The target was the DUF427 domain-containing protein from Pseudomonas knackmussii.

Here is its sequence: MNTPAHEHPIQIKTHSGRVDVHYDGELIASTQDALVLQEANYPPVFYIPERDTRPGYFVRSPHHTFCPFKGEASYYNLVHEGRVSENAAWTYEAPKASVAMIRGHIAFYPEQVRIHAED

And here is the starting minibinder: RRRVIDLSNYSRSDLLYLLREARRRARGEEAEVLDDYIRAVENPPPDIFDVFDFVRYELARILQ

In silico complex, binder last:
Amino acid sequence: MNTPAHEHPIQIKTHSGRVDVHYDGELIASTQDALVLQEANYPPVFYIPERDTRPGYFVRSPHHTFCPFKGEASYYNLVHEGRVSENAAWTYEAPKASVAMIRGHIAFYPEQVRIHAED
Amino acid sequence: RRRVIDLSNYSRSDLLYLLREARRRARGEEAEVLDDYIRAVENPPPDIFDVFDFVRYELARILQ
């Protein structure tokens, strides 16, 4: 079943250039294949391929949320040297068809990490 | 003319109450959509998307 669409556009495009993500000073992801999701009037969000993340910093959380347009999100805690940032990253393991491209990607709350994107 | 239902001041618990009342009476596709809205209000997505404003708008439309 699809949530009825009304004026809630979602556009996904590839990002040209490297995107690096740092947590607590540590490089935790680096990719040439990031996606940028633009949803309605919200700031764009980088989606990083999971294969380009360093798994030692990501711990599965039991937390889940639901977006009527994207589906169910699973969460990770970010961890480094005793520091834990709960539910700091999310992923859609089975995204709705309209946003299928974000499957296998991880996104981050911008206040929890430092994201540097090259041109 | 017709009074516009304004849910902008409704809390999460107020929204859930109205959603569940509407769900109880709904069938078919409307019931499935309301289930999605209930899930989203119970488990709001990341802060980038304000699902409460979306659901307030949709529920106001359904109740008219």
């Amino acid at each position: 079943m699809n949530t009825p669409a009304h004026e809630h556009p979602i556009q996904i495009k590839t990002h040209s250039g490297r995107v690096d993500v740092h947590y607590d000073g540590e490089l935790i992801a680096s990719t040439q294949d990031a996606l940028v999701l633009q949803e309605a009037n919200y700031p764009p969000v980088f989606y990083i391929p999971e294969r380009d993340t360093r798994p030692g910093y990501f711990v599965r959380s039991p937390h889940h949320t639901f977006c009527p347009f994207k589906g169910e999100a699973s969460y990770y805690n970010l961890v480094h040297e005793g520091r834990v940032s709960e539910n700091a990253a999310w992923t859609y393991e089975a995204p709705k068809a309209s946003v299928a491209m974000i499957r296998g990607h991880i996104a981050f709350y911008p206040e929890q990490v430092r994201i540097h994107a090259e041109d | 003319r017709r009074r516009v239902i304004d849910l902008s001041n409704y809390s999460r618990s107020d929204l859930l109450y109205l959603l569940r009342e509407a769900r109880r009476r709904a069938r078919g596709e409307e019931a499935e959509v309301l289930d999605d809205y209930i899930r989203a209000v119970e488990n709001p997505p990341p802060d980038i998307f304000d699902v409460f404003d979306f659901v307030r708008y949709e529920l106001a439309r359904i109740l008219q």

All the structures and effects on binding that follow came from computational prediction, not from laboratory measurement.

## Design 1: F54Y

Variant F54Y, assessed against the target, showed essentially no change in predicted affinity. In the binder's third helix, F54 had rested against target H6, P68 and F69. Tyrosine kept H6 and F69 but let go of P68, so the added hydroxyl apparently offered no net benefit. The starting design remained the parent, our best so far and the basis for the next mutation.

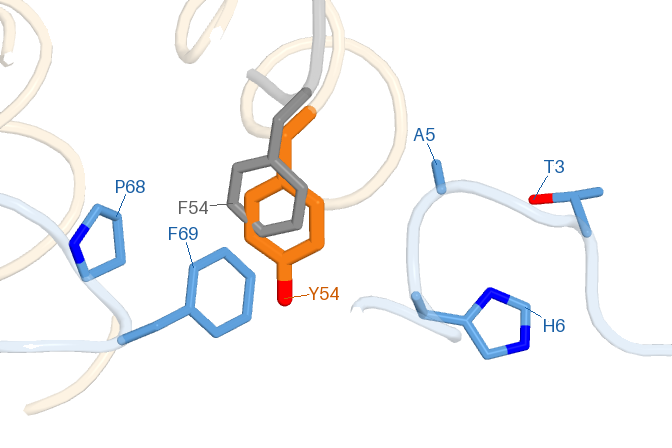
F54Y, with the old side chain in gray, the new one in orange, and target residues including H6, P68 and F69 in blue. Dashes in these pictures mark polar contacts in a single prediction; only those that persist from model to model count as bonds in the text.

## Design 2: F49P

Predicted engagement of the target by the F49P variant intensified. In the binder's loop, F49 had touched target H8, E39, Y42, C67 and F69, whereas proline touched only Y42. But the pose shifted: binder P46 reached target Y75, and binder D47 formed a salt bridge with target K70, while also nearing the like-charged target E39.

Binder D50 lost its backbone hydrogen bond to target Y42, and binder V51 and F54 left target P68. Proline restricts the backbone, so it may have favored a loop shape that fitted better overall. This became the parent.

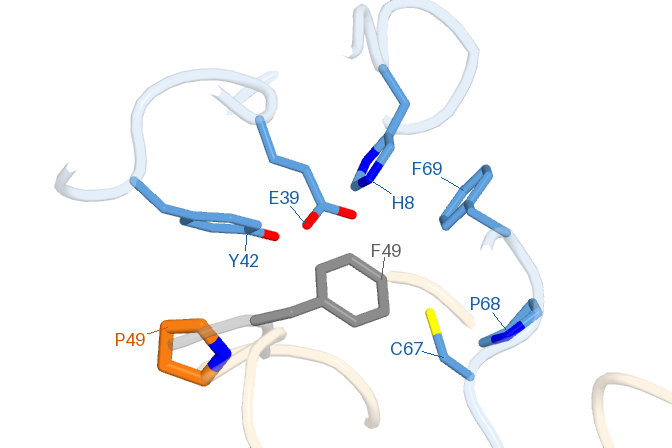
F49P with target H8, E39, Y42, C67, P68 and F69.

## Design 3: D47W

Think of D47W as a large downgrade to predicted binding. Besides its salt bridge to target K70, this loop aspartate had hydrogen-bonded to target Y47 and Y92. Tryptophan found no lasting partner, binder P46 lost target Y75 and W90, and binder I48 lost target F69. The ring was probably too bulky for the site, and the parent stayed.

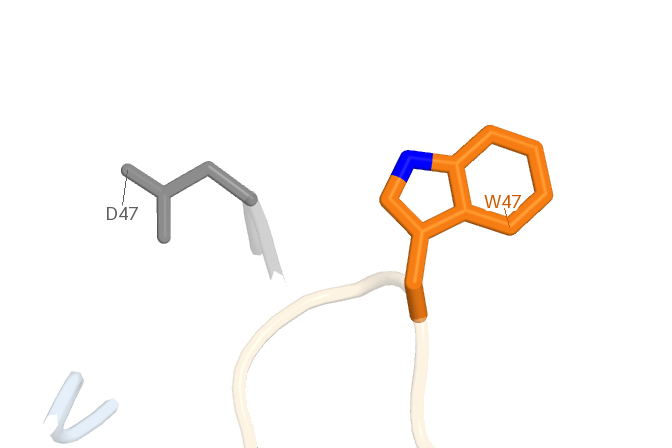
D47W, with the old binder overlaid on the new pose and no target residue near enough to draw.

## Design 4: Y17R and N43S

Relative to the parent, Y17R with N43S was predicted to favor complex formation. Position 17, in the binder's first helix, had no consistent contact with the target before or after. In the loop, serine did what asparagine had done, lying against target T65 and sharing a backbone-to-backbone hydrogen bond with target F66. Binder F54 lost target A5. These contacts did not explain the gain, and we cannot credit either mutation alone. Both were carried forward.

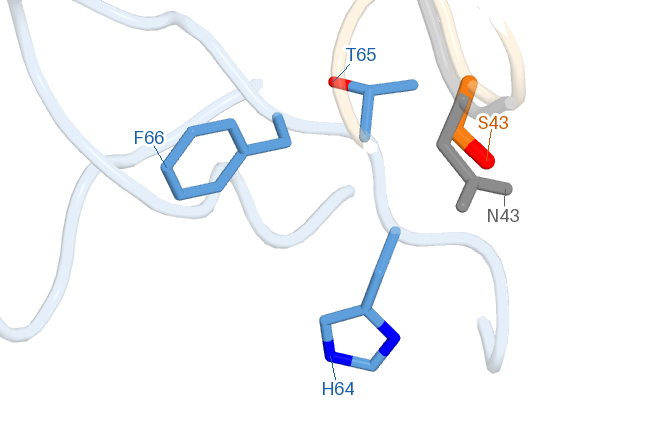
N43S beside target H64, T65 and F66.

## Design 5: D47E and E58A

The variant carrying D47E and E58A showed a loss in computed affinity. Glutamate kept the charge but traded target Y47, Y92 and K70 for contact with W90 and a hydrogen bond to Y109. Among other rearrangements, binder P46 again lost target Y75 and W90. In the third helix, E58A removed only a glancing contact with target H6. The longer side chain at 47 was the likelier culprit, though this design could not separate the two. Neither was kept.

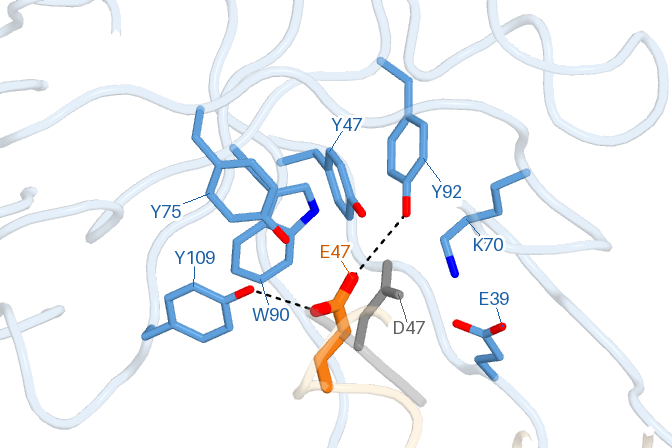
D47E among target residues including Y47, K70, W90, Y92 and Y109.

## Design 6: R39E

Modelled engagement of the target by the R39E variant waned. From the binder's second helix, arginine had leaned on target F66 and formed a salt bridge with target E72. Glutamate still reached F66, but put a negative charge beside E72. Turning attraction into repulsion plausibly explained the loss, and the parent kept its arginine.

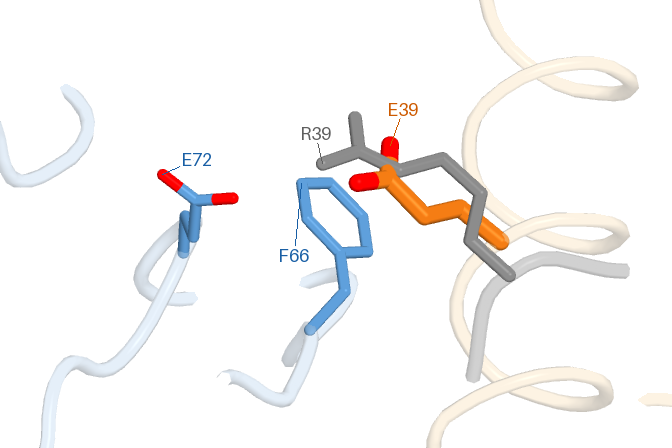
R39E with target F66 and E72.

## Design 7: Y57L

Think of Y57L as a roughly neutral mutation for predicted binding. The tyrosine, in the binder's third helix, had touched target H6, while leucine made no persistent contact. That suggested the H6 contact was worth little. The parent was unchanged.

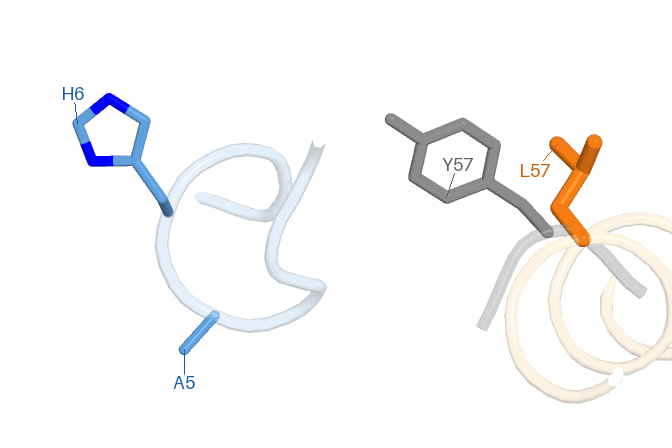
Y57L near target A5 and H6.

## Design 8: D36W

Relative to the parent, D36W was predicted to strongly disfavor complex formation. In the binder's second helix, D36 had sat against target F66 and paired with the positive charge of target K96. With tryptophan, the binder could not be placed reliably, so we have no new contacts to interpret. Losing the salt bridge, adding bulk, or both may have been responsible. The mutation was dropped.

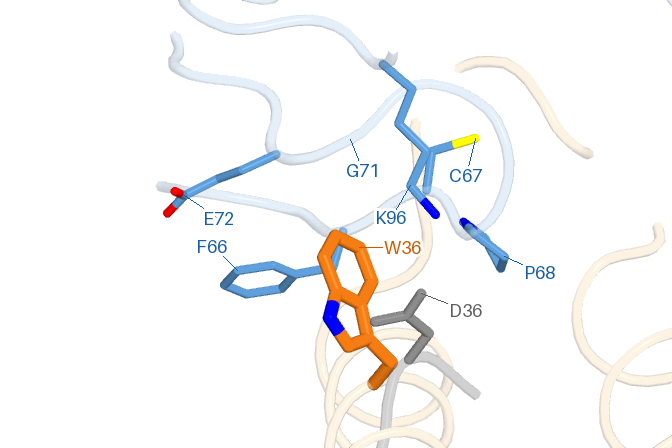
D36W with target residues including F66, P68 and K96.

## Design 9: D50G

Variant D50G showed a large loss in predicted affinity. This loop aspartate had both hydrogen-bonded to target Y42 and nestled against it. Glycine only grazed Y42, and a new contact between binder I48 and target E39 evidently did not compensate. Glycine may also have made the loop too flexible. The parent kept D50.

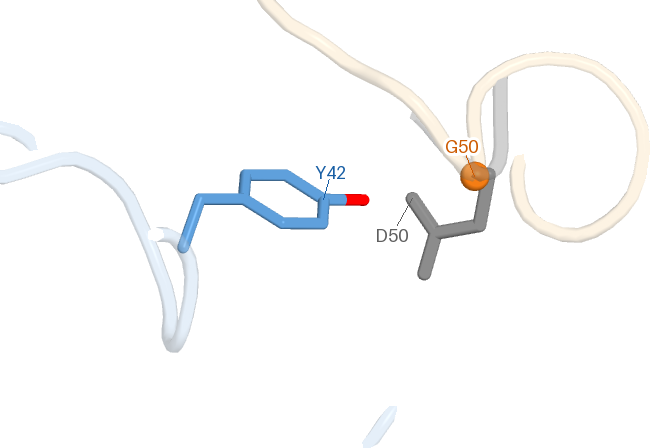
D50G beside target Y42.

## Design 10: P45I

Computed engagement of the target by the P45I variant fell sharply. In the binder's loop, P45 had lain against target F66 and C67. The isoleucine variant gave no trustworthy arrangement of the complex. Perhaps proline's compact ring supplied a close fit and a backbone restraint that a branched side chain could not. The proline stayed.

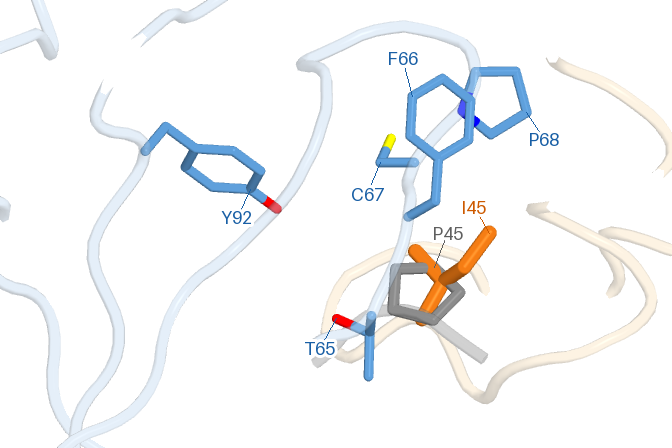
P45I with target T65, F66, C67, P68 and Y92.

## Design 11: V51I

Think of V51I as an upgrade to predicted binding. Remember that this valine, in the binder's third helix, had lost target P68 when the pose shifted. Isoleucine, larger by one carbon, restored that contact, probably by filling a small hydrophobic gap. This design became the parent.

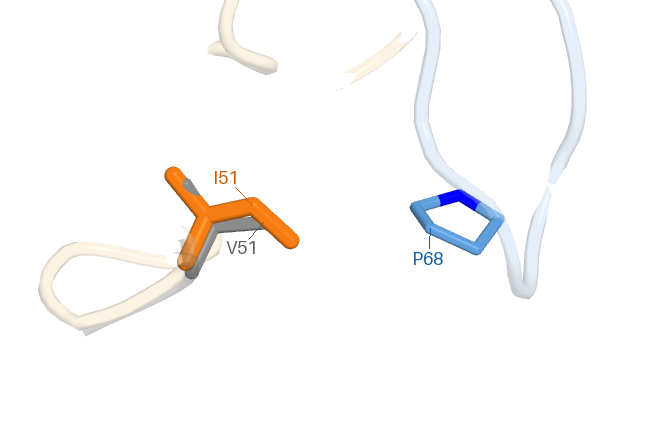
V51I next to target P68.

## Design 12: P46A and F54T

Compared with the parent, P46A with F54T was predicted to disfavor complex formation. The loop proline had fitted against three target aromatics, Y75, W90 and Y109. Alanine retained only Y75, adding a backbone hydrogen bond to it, while binder D47 picked up target W90. In the third helix, threonine kept the contact with target F69. Reduced packing at 46 was a plausible cause, but the smaller side chain at 54 could also have mattered. Both were discarded.

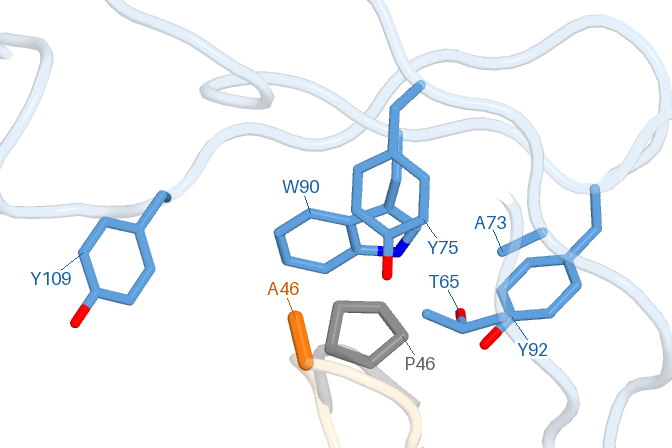
P46A among target residues including Y75, W90 and Y109.

## Design 13: Y57L

Variant Y57L, now made in the parent carrying I51, again showed no real change in predicted affinity. This time neither tyrosine nor leucine held a contact with the target from this third-helix position. Binder I48 lost target H8, apparently at little cost. The parent stood.

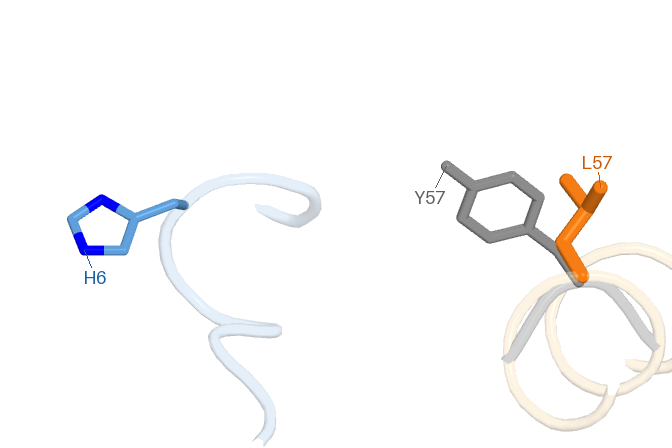
Y57L with target H6.

## Design 14: D47G and E58A

With D47G and E58A, modelled engagement of the target persisted about unchanged. Glycine gave up the hydrogen bonds to target Y47 and Y92 and the salt bridge to K70, and merely brushed target E39 and Y42. E58A removed a faint contact with target A5, and binder I48 lost target C67.

How could so much go at no apparent cost? Perhaps the aspartate's bonds had been offset by repulsion from target E39 and the price of burying a charge. Since E58A also accompanied D47E, the comparison suggested that binder position 47 tolerated shrinking better than growing. Neither mutation was adopted.

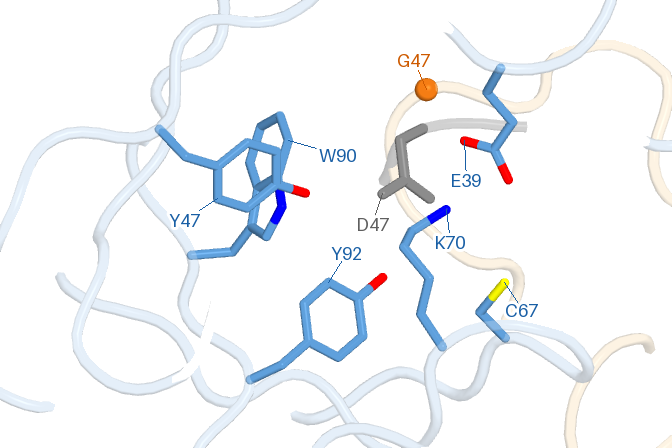
D47G with target residues including E39, Y47, K70 and Y92.

## Design 15: I48G

Think of I48G as a severe downgrade to computed binding. From the binder's loop, isoleucine had contacted target H8, Y42, C67 and F69, whereas glycine scarcely reached target E39 and Y42. Binder D47 and P49 found new contacts, but binder D50 lost its hold on target Y42. The isoleucine seemed to be a hydrophobic anchor that also positioned its neighbors, and it stayed.

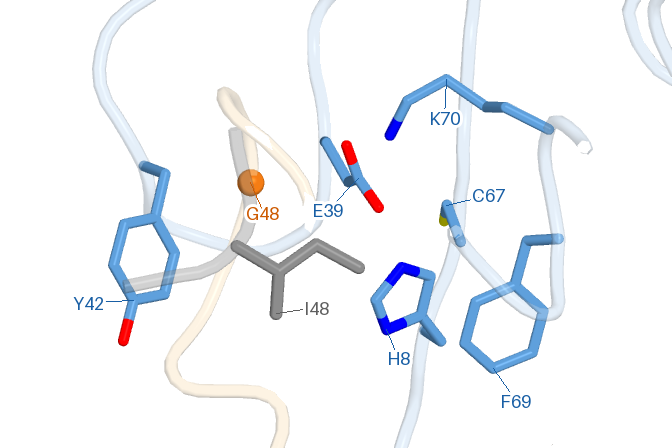
I48G among target H8, E39, Y42, C67, F69 and K70.

## Design 16: S43I and F54H

Relative to the parent, S43I with F54H was predicted to disfavor complex formation by a wide margin. In the loop, isoleucine preserved the contact with target T65 and the backbone hydrogen bond to target F66, and even added packing against F66. In the third helix, histidine still met target F69. The contacts did not account for the loss, and we cannot assign it to either mutation. The pair was dropped.

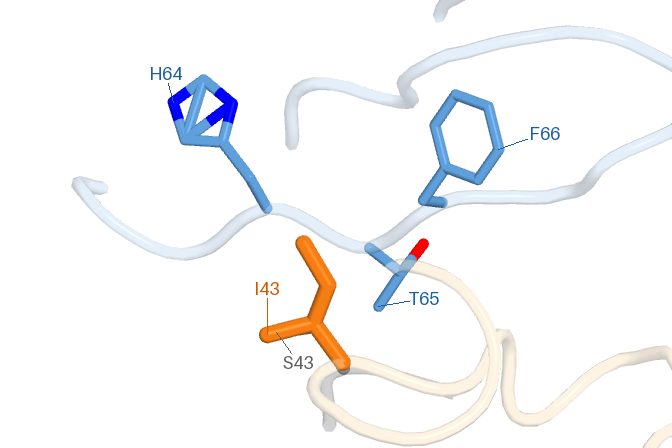
S43I beside target H64, T65 and F66.

## Design 17: P45T and Y57E

The variant combining P45T and Y57E showed a loss in predicted affinity. Threonine kept proline's contacts with target F66 and C67, and binder position 57 had no stable partner either way. Further along the loop, however, binder P46 lost target Y75 and W90, and binder D50 no longer lay against target Y42. That fitted the idea that P45 organized the loop, although an effect of the new charge at 57 could not be excluded. Neither mutation was kept.

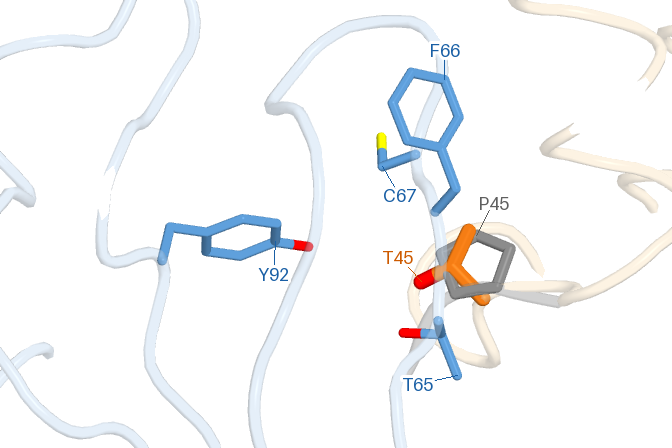
P45T with target T65, F66, C67 and Y92.

## Design 18: N9G

Predicted engagement of the target by the N9G variant stayed about the same. In this loop near the binder's N terminus, neither residue made a sustained contact with the target, which probably explained the tolerance. Binder I48 lost target H8, again without evident cost. The parent was retained.

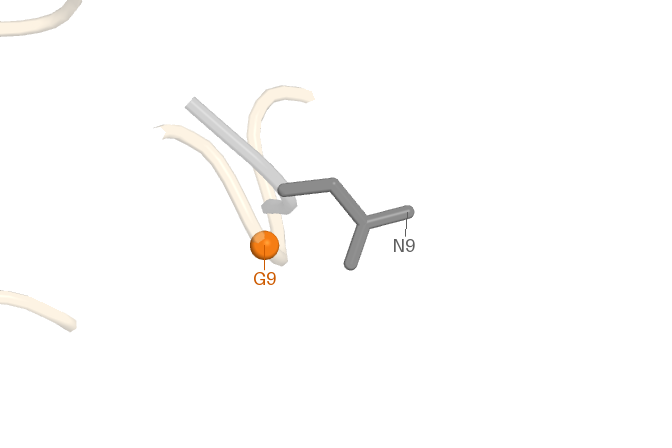
N9G, with no target residue close enough to show.

## The overall best design

The best design carried Y17R, N43S, F49P and V51I. It was predicted to bind far better than the starting design, with a confidently modelled interface.

Here is its sequence: RRRVIDLSNYSRSDLLRLLREARRRARGEEAEVLDDYIRAVESPPPDIPDIFDFVRYELARILQ

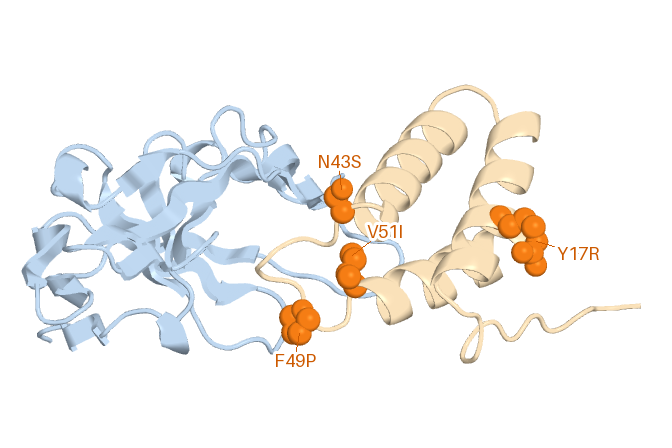
The whole final complex, with the target in pale blue, the binder in pale orange, and side chains that differ from the start as orange spheres.

So what did this target want from a binder? Along the binder's second helix, the predictions favored complementary charges flanking target F66: an acidic D36 facing target K96, and a basic R39 facing target E72. Binder Y37 and A40 added packing against target P68. Binder S43 bonded to target F66 through its backbone, though its benefit was seen only together with Y17R.

In the binder's loop, they favored proline at 45 against target F66 and C67, at 49 against target Y42, and probably at 46 against target Y75, W90 and Y109. They also favored a hydrophobic isoleucine at binder position 48 and a hydrogen-bonding aspartate at 50. In the third helix, isoleucine at 51 was preferred to valine for reaching target P68, and either phenylalanine or tyrosine served at 54 against target F69. Binder positions 9 and 57 appeared to matter little.

The predictions argued against enlarging binder D47, putting tryptophan at 36, reversing the charge at 39, replacing P45, or cutting 48 or 50 down to glycine. Above all, they seemed to favor a well-shaped loop with side chains sized to fit the target's aromatic surface.